Edits to a minibinder against a Pithovirus beta-sandwich protein

The target was a beta-sandwich protein from Pithoviruses, or possibly one domain of it.

Target sequence: MSVIVKVSEKSPSHPFYGQGSKMGYTINGHSGPTLNLKRGITVTFDIDTRGHPFYFTTNSTGGKGFPGSIMGNISPVEVGKMTITIDSRFPSNLQIYYQCGVHPKMGGYVIIKEPKPNVKHGDIIRVNPKYSLKHN

Starting binder sequence: NSEEDELFGIHGVAKDMAKAEKVFADPNATKEQIVKAIADVIDGFLERLEEAIEEGNKQEIKAVLNEMKVFSKWVIKELKKIAKRSQ

This is the structural model for those sequences.
């Protein structure tokens, strides 16, 4: 599946409608949609957002200077492809966003979906059940 | 599309919001159409919350609650416009 990133005026469905920039990211035509990204996958974004470098961050605003960037060695992208693996750079205990490194609140929420135990009804004892004061 | 459903969630709340936007903009929309459009979005939010609570995903719970807040403010504004047209 292609994950296509563009820019348009925010629609009322955008999570930051009425805040920050009048422009917002669209993902596959949706204004500022929440992205569900499964831990461990590699995703390629096709980005056509000249003037609006796309990056992942823990900062709810984004904007000038790429605040809160979790990109590490991967450069933000204005035009082209971004390929990223949902690895440990994506923290499990902080809200993650996609944002623009120039204009505020253009982006939206990123939710990391952690792997579920592979347990069917009746197989519960075969999954290392966490009795888990040790595994918070 | 199952990959798109995984990316945006099974109900595709973004799709339901886009549909609601079109319904509110249609001067010929019936009360039933308006209520259904709102209900479909709310159903999507509730399904996402149910899943997020079951998974213990605090970040998703917070995100959905914020999306619900934005949606509610927008619906209130649109319903006030519709009520004025009925006078």
């Amino acid at each position: 599946m292609s994950v296509i990133v563009k820019v348009s005026e925010k629609s009322p469905s955008h999570p930051f409608y009425g805040q920050g920039s009048k422009m917002g990211y669209t993902i596959n035509g949706h204004s500022g949609p929440t992205l569900n990204l499964k831990r461990g996958i590699t995703v390629t974004f096709d980005i056509d957002t000249r003037g609006h470098p796309f990056y992942f961050t823990t900062n709810s605003t984004g904007g000038k200077g790429f605040p809160g960037s979790i990109m590490g060695n991967i450069s933000p992208v204005e035009v082209g492809k971004m390929t990223i693996t949902i690895d440990s750079r994506f923290p499990s205990n902080l809200q993650i966003y996609y944002q623009c490194g120039v204009h505020p609140k253009m982006g939206g929420y990123v939710i990391i979906k952690e792997p579920k135990p592979n347990v069917k009804h009746g197989d519960i004892i075969r999954v290392n059940p966490k009795y888990s004061l040790k595994h918070n | 599309n199952s990959e798109e459903d995984e990316l945006f969630g099974i109900h595709g709340v973004a799709k339901d919001m886009a549909k609601a936007e079109k319904v509110f903009a249609d001067p010929n929309a019936t009360k039933e159409q308006i209520v259904k459009a709102i209900a479909d979005v709310i159903d999507g939010f509730l399904e996402r919350l149910e899943e997020a609570i079951e998974e213990g995903n605090k970040q998703e719970i917070k995100a959905v609650l914020n999306e619900m807040k934005v949606f509610s403010k927008w619906v209130i504004k649109e319903l006030k416009k519709i009520a004025k047209r009925s006078q």

Every structure and binding outcome here was computed, and none was measured.

1. Within the binder, lysine in place of Ala14 decreased predicted affinity for the target. Ala14, on the second helix, had rested against the target's His30, whereas the lysine variant could not be placed reliably. A charged side chain may have been a poor neighbour for that ring.

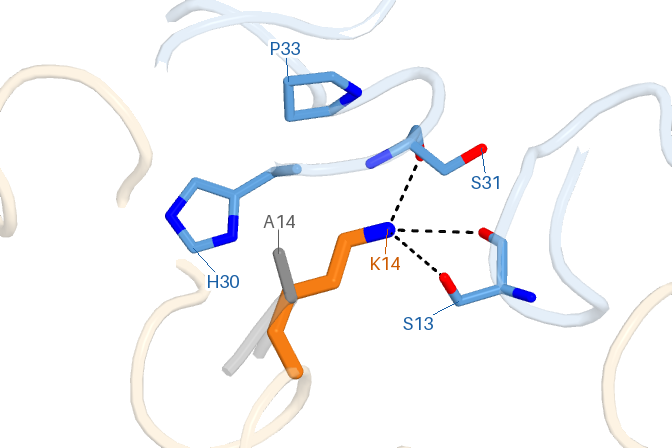
Lysine in place of Ala14 near target His30 and Pro33, with the old side chain gray, the new one orange and target residues blue. In every panel, a dashed line is a polar contact in that particular model; some don't hold up in repeat predictions, and the text doesn't count them.

2. The model suggested that histidine in place of Lys15 left affinity lower than before. Like the lysine, it lay against target His30, and it added a hydrogen bond there. However, the binder's Glu3 lost its packing on target Met1, which may have outweighed the local gain.

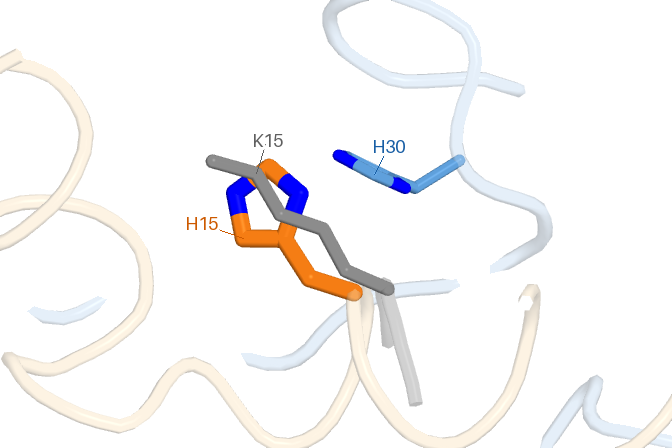
Histidine in place of Lys15, with target His30.

3. Put simply, tryptophan in place of Val70 was predicted to make the binder stick much less tightly. The valine, on the fourth helix, had sat against Pro15 in a target loop. No dependable pose emerged with tryptophan, whose double ring was probably too bulky for the space.

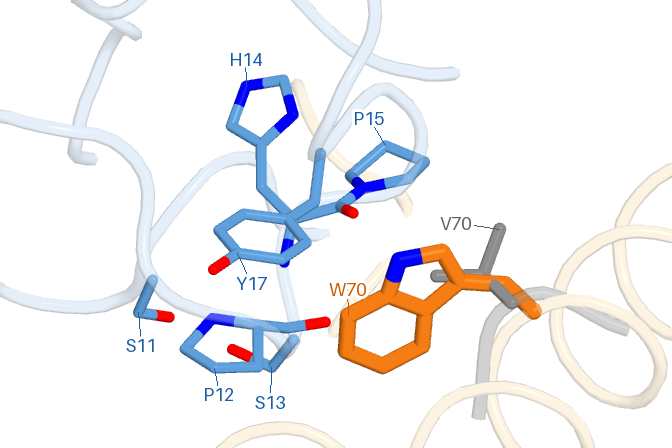
Tryptophan in place of Val70, overlaid on the earlier pose beside target Pro12, His14 and Pro15.

4. With histidine in place of Glu6, the modelled interaction was strongly disfavoured. This first-helix glutamate had only grazed target Asn36, yet the variant's placement became uncertain. So light a contact did not explain the loss, although the negative charge may have mattered.

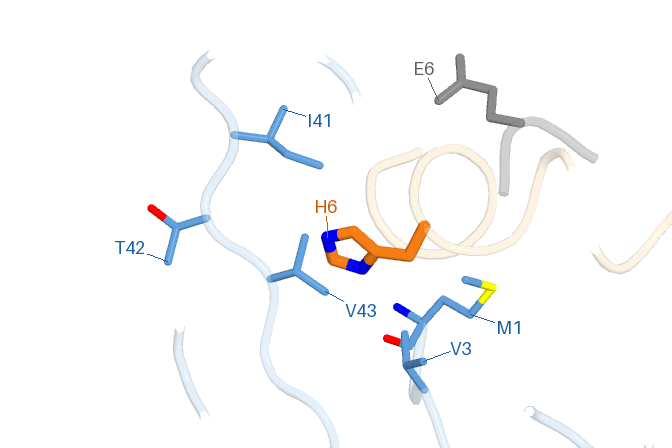
Histidine in place of Glu6, overlaid on the earlier pose near target Met1, Val3 and Ile41.

5. Predicted binding with arginine in place of Glu60 was weaker. On the fourth helix, Glu60 had packed against target Ile111 and formed a salt bridge with target Lys113. Arginine kept the packing but brought like charges together, a likely source of repulsion. The binder also lost Glu55's bridge to Lys113 and Asn57's hydrogen bond to the target's Ile112 backbone, while its Glu21 gained a bond to the target's Ser13 backbone.

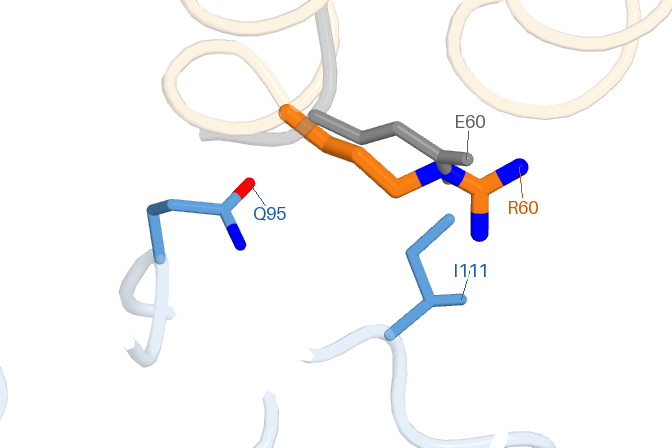
Arginine in place of Glu60 near target Gln95 and Ile111, with the old binder overlaid on the new pose.

6. Carrying lysine in place of Phe8, the binder was expected to attach far less firmly. This first-helix ring had nestled among the target's Ile27, Asn28, His30, Pro33 and Leu35. With lysine, no convincing complex formed, presumably because a flexible, charged chain could not replace a broad nonpolar surface.

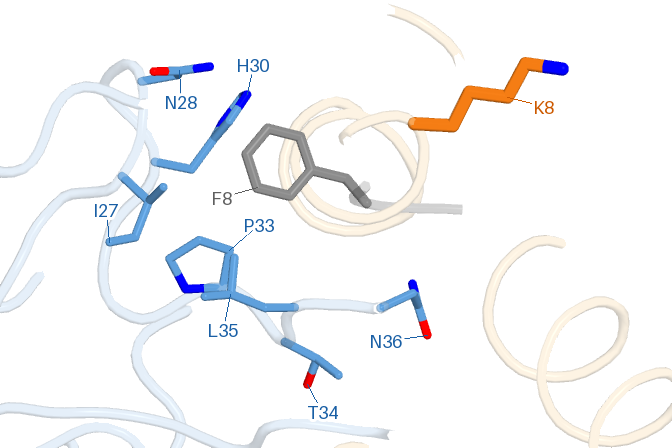
Lysine in place of Phe8, overlaid on the earlier pose among target Ile27, His30, Pro33 and Leu35.

7. Leucine in place of Lys15 sharply decreased the binder's computed affinity. Lysine had leaned on target His30, but the leucine variant found no trustworthy pose. Since histidine had also fared poorly, lysine's reach or charge may have been useful here.

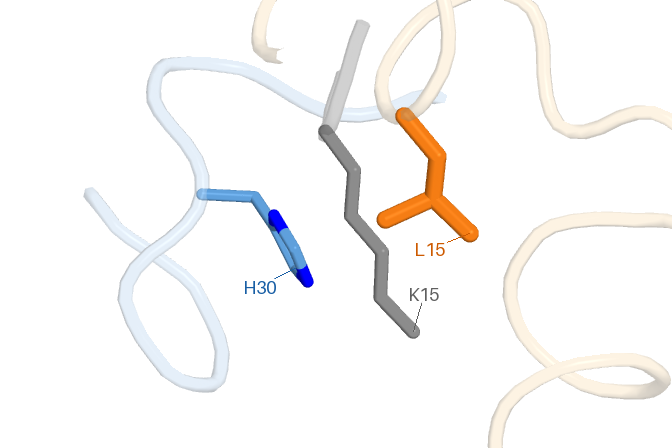
Leucine in place of Lys15, with target His30.

8. The model suggested that asparagine in place of Glu60 lowered affinity. Packing on target Ile111 survived, but the salt bridge to target Lys113 vanished, as did binder Asn57's bond to the Ile112 backbone. New contacts from binder Ala14 to target Pro33 and from binder Glu21 to the Ser13 backbone apparently did not compensate. Together with step 5, this pointed to a need for negative charge.

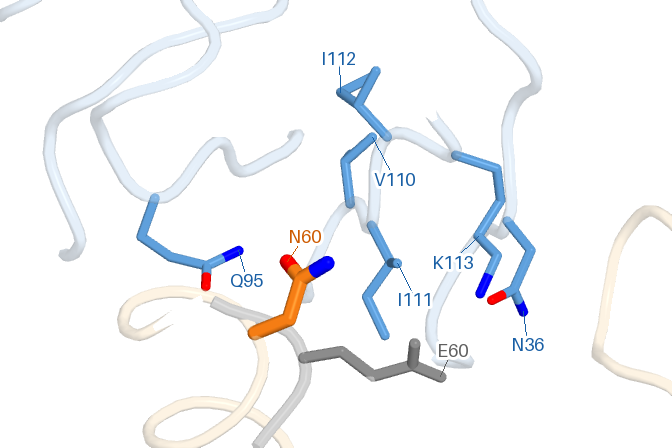
Asparagine in place of Glu60, near target Ile111, Ile112 and Lys113.

9. Put simply, tyrosine in place of Trp74 made the binder stick more tightly in the prediction. Both rings, on the fourth helix, packed against target Pro12, a common pairing of aromatic and proline. The binder's Glu21 also gained a hydrogen bond to the target's Ser13 backbone, so the smaller ring may have let this loop settle better. The variant became the current lead.

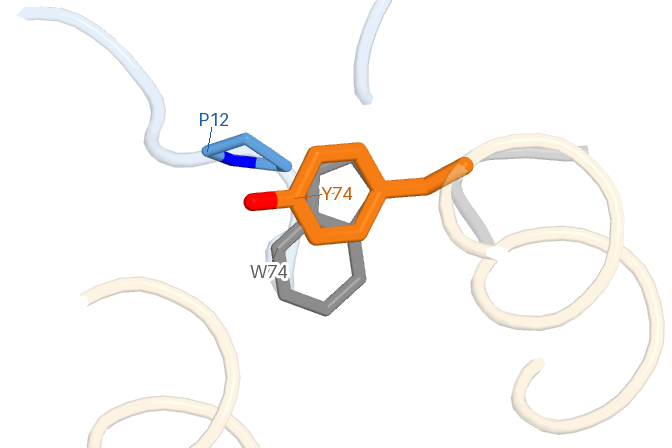
Tyrosine in place of Trp74, with target Pro12.

10. With alanine in place of Gln59, interaction was predicted to be less favourable than for the current lead. Near the start of the fourth helix, glutamine had touched the target's Leu94 and Gln95. Alanine reached only Gln95, suggesting that side-chain length was valuable here.

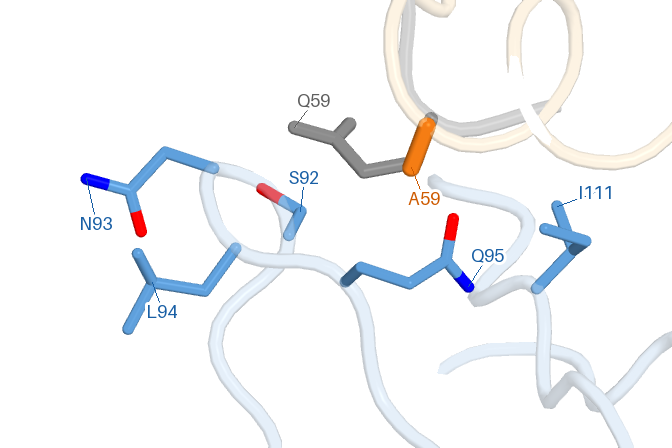
Alanine in place of Gln59, near target Leu94 and Gln95.

11. Computed binding with glutamine in place of Glu21 was much weaker. From the second helix, the glutamate had hydrogen-bonded to the target's Ser11 and Ser13, including the latter's backbone. The variant had no reliable pose. Glutamine has nearly the same shape, so the charged carboxylate, a strong hydrogen-bond acceptor, was probably what mattered.

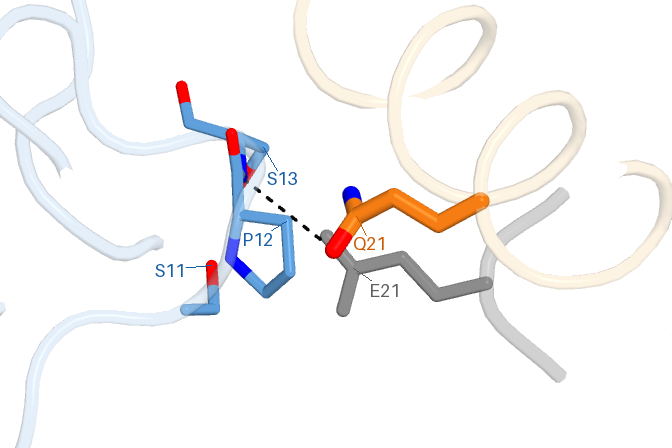
Glutamine in place of Glu21, beside target Ser11, Pro12 and Ser13.

12. Carrying glutamine in place of Ala63, the binder was predicted to attach far less firmly. The alanine's methyl group, on the fourth helix, had pressed against Tyr109 in a target strand. Glutamine left the docking uncertain, perhaps for lack of room.

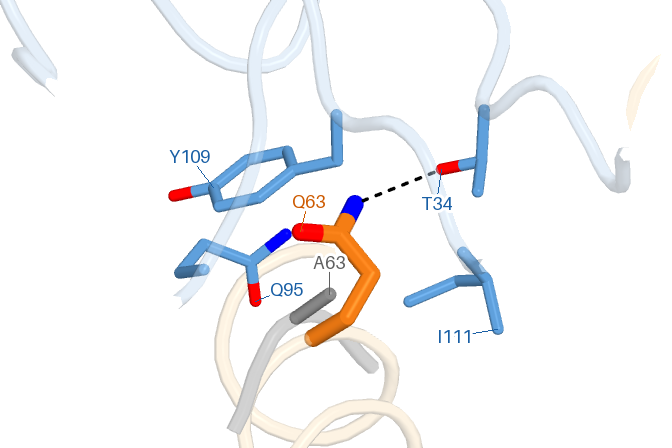
Glutamine in place of Ala63, near target Tyr109 and Ile111.

13. Within the binder, leucine in place of Ala63 greatly decreased predicted affinity. Again, alanine's fit against target Tyr109 gave way to an unresolved pose. With a polar and a nonpolar replacement both faring badly, size seemed the likelier obstacle.

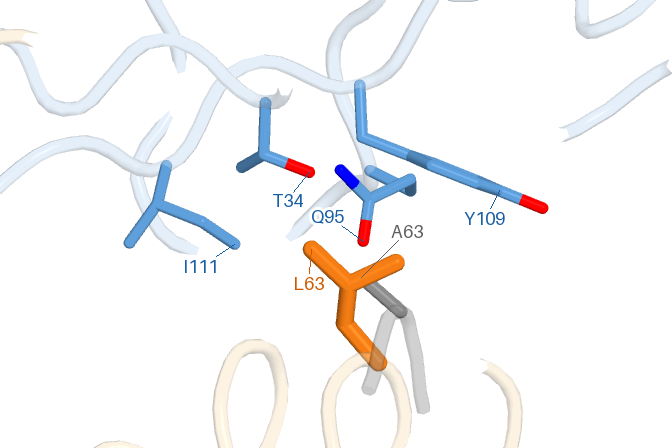
Leucine in place of Ala63, near target Tyr109 and Ile111.

14. The model suggested that glutamine in place of Glu67 left affinity higher than before. This fourth-helix residue traded a hydrogen bond to target Thr34 for one to the target's Ser13 backbone, and the binder's Phe71 came to rest on Pro12 and Ser13. An amide can donate a hydrogen bond, unlike a carboxylate, which may have helped draw helix and loop together. This edit joined Tyr74 in the current lead.

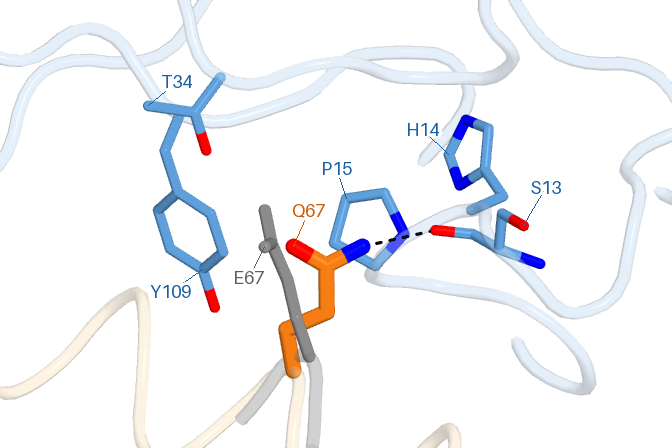
Glutamine in place of Glu67, near target Ser13 and Thr34.

15. Put simply, proline in place of Asp43 was expected to loosen the binder's grip. Neither residue made lasting contact with the target, yet binder Phe71 slipped away from target Pro12 and Ser13. Proline disrupts helical hydrogen bonding, so it may have distorted the third helix and shifted the interface indirectly.

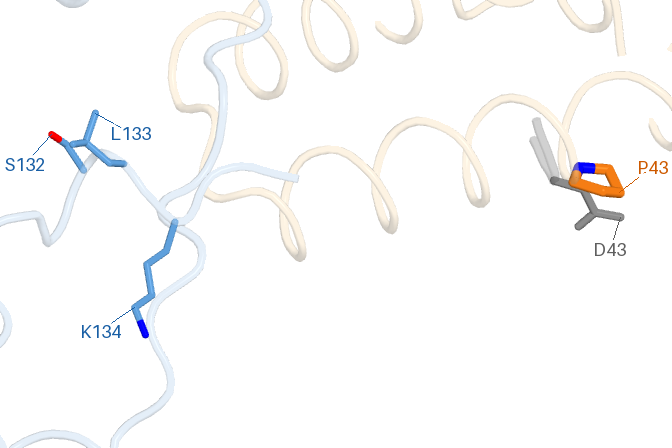
Proline in place of Asp43, with target Ser132, Leu133 and Lys134.

16. With methionine in place of Val70, the modelled interaction was heavily disfavoured. In the current lead, valine only brushed the target loop from Pro12 to Gln19. Methionine packed on target Ser13, and binder Asn57 bonded to the Ile112 backbone, but binder Phe71 lost its hold on Pro12 and Ser13. As with tryptophan, a larger side chain seemed to crowd the loop.

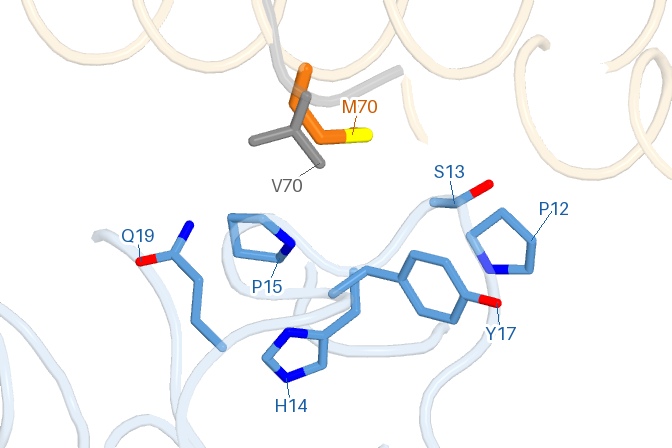
Methionine in place of Val70, beside target Pro12, Ser13 and Pro15.

17. Predicted binding with leucine in place of Ala14 was stronger. Alanine had by now scarcely reached target His30, whereas leucine packed against it, although binder Glu21 lost a hydrogen bond to target Ser13. Given step 1, added bulk here seemed to help when it was nonpolar. The edit was kept.

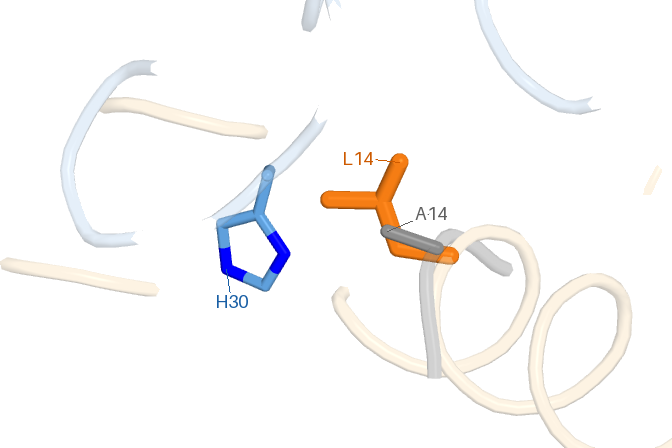
Leucine in place of Ala14, with target His30.

The best design overall combined Leu14, Gln67 and Tyr74. It was predicted to bind far better than the start, with a confidently modelled interface.

Final binder sequence: NSEEDELFGIHGVLKDMAKAEKVFADPNATKEQIVKAIADVIDGFLERLEEAIEEGNKQEIKAVLNQMKVFSKYVIKELKKIAKRSQ

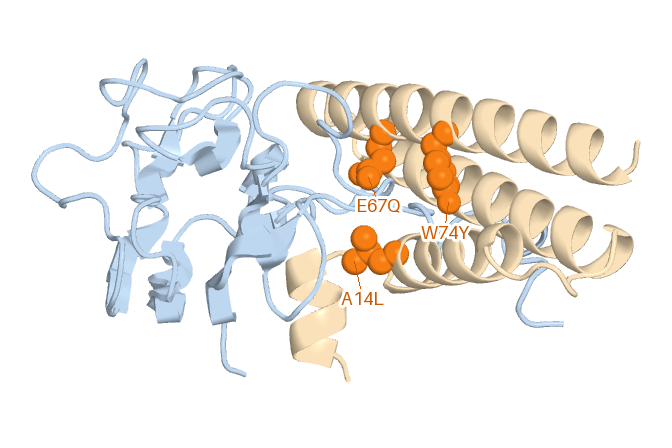
The final complex, with the target pale blue, the binder pale orange and side chains differing from the start as orange spheres.

At one part of the interface, the predictions favoured nonpolar packing: binder Phe8 in the patch around target Ile27, Pro33 and Leu35, and Leu14 against target His30, with Lys15 retained beside it. Binder Leu7, never varied, covered target Met1, Val3 and Leu35 and hydrogen-bonded through its backbone to Asn36.

Along the target loop around Pro12 and Ser13, they favoured the binder's aromatic Phe71 and Tyr74, an amide at 67, glutamate at 21 and a compact valine at 70. Nearby, target Tyr109 suited the small Ala63, and target Leu94 the longer Gln59. The target's lysines suited acidic partners: Glu55 and Glu60 for Lys113, and Glu6, which bridged to Lys38 in the final complex.

The predictions argued against extra bulk at binder positions 63 and 70, lysine at 8 or 14, removing the negative charge at 6, 21 or 60, and proline within the third helix.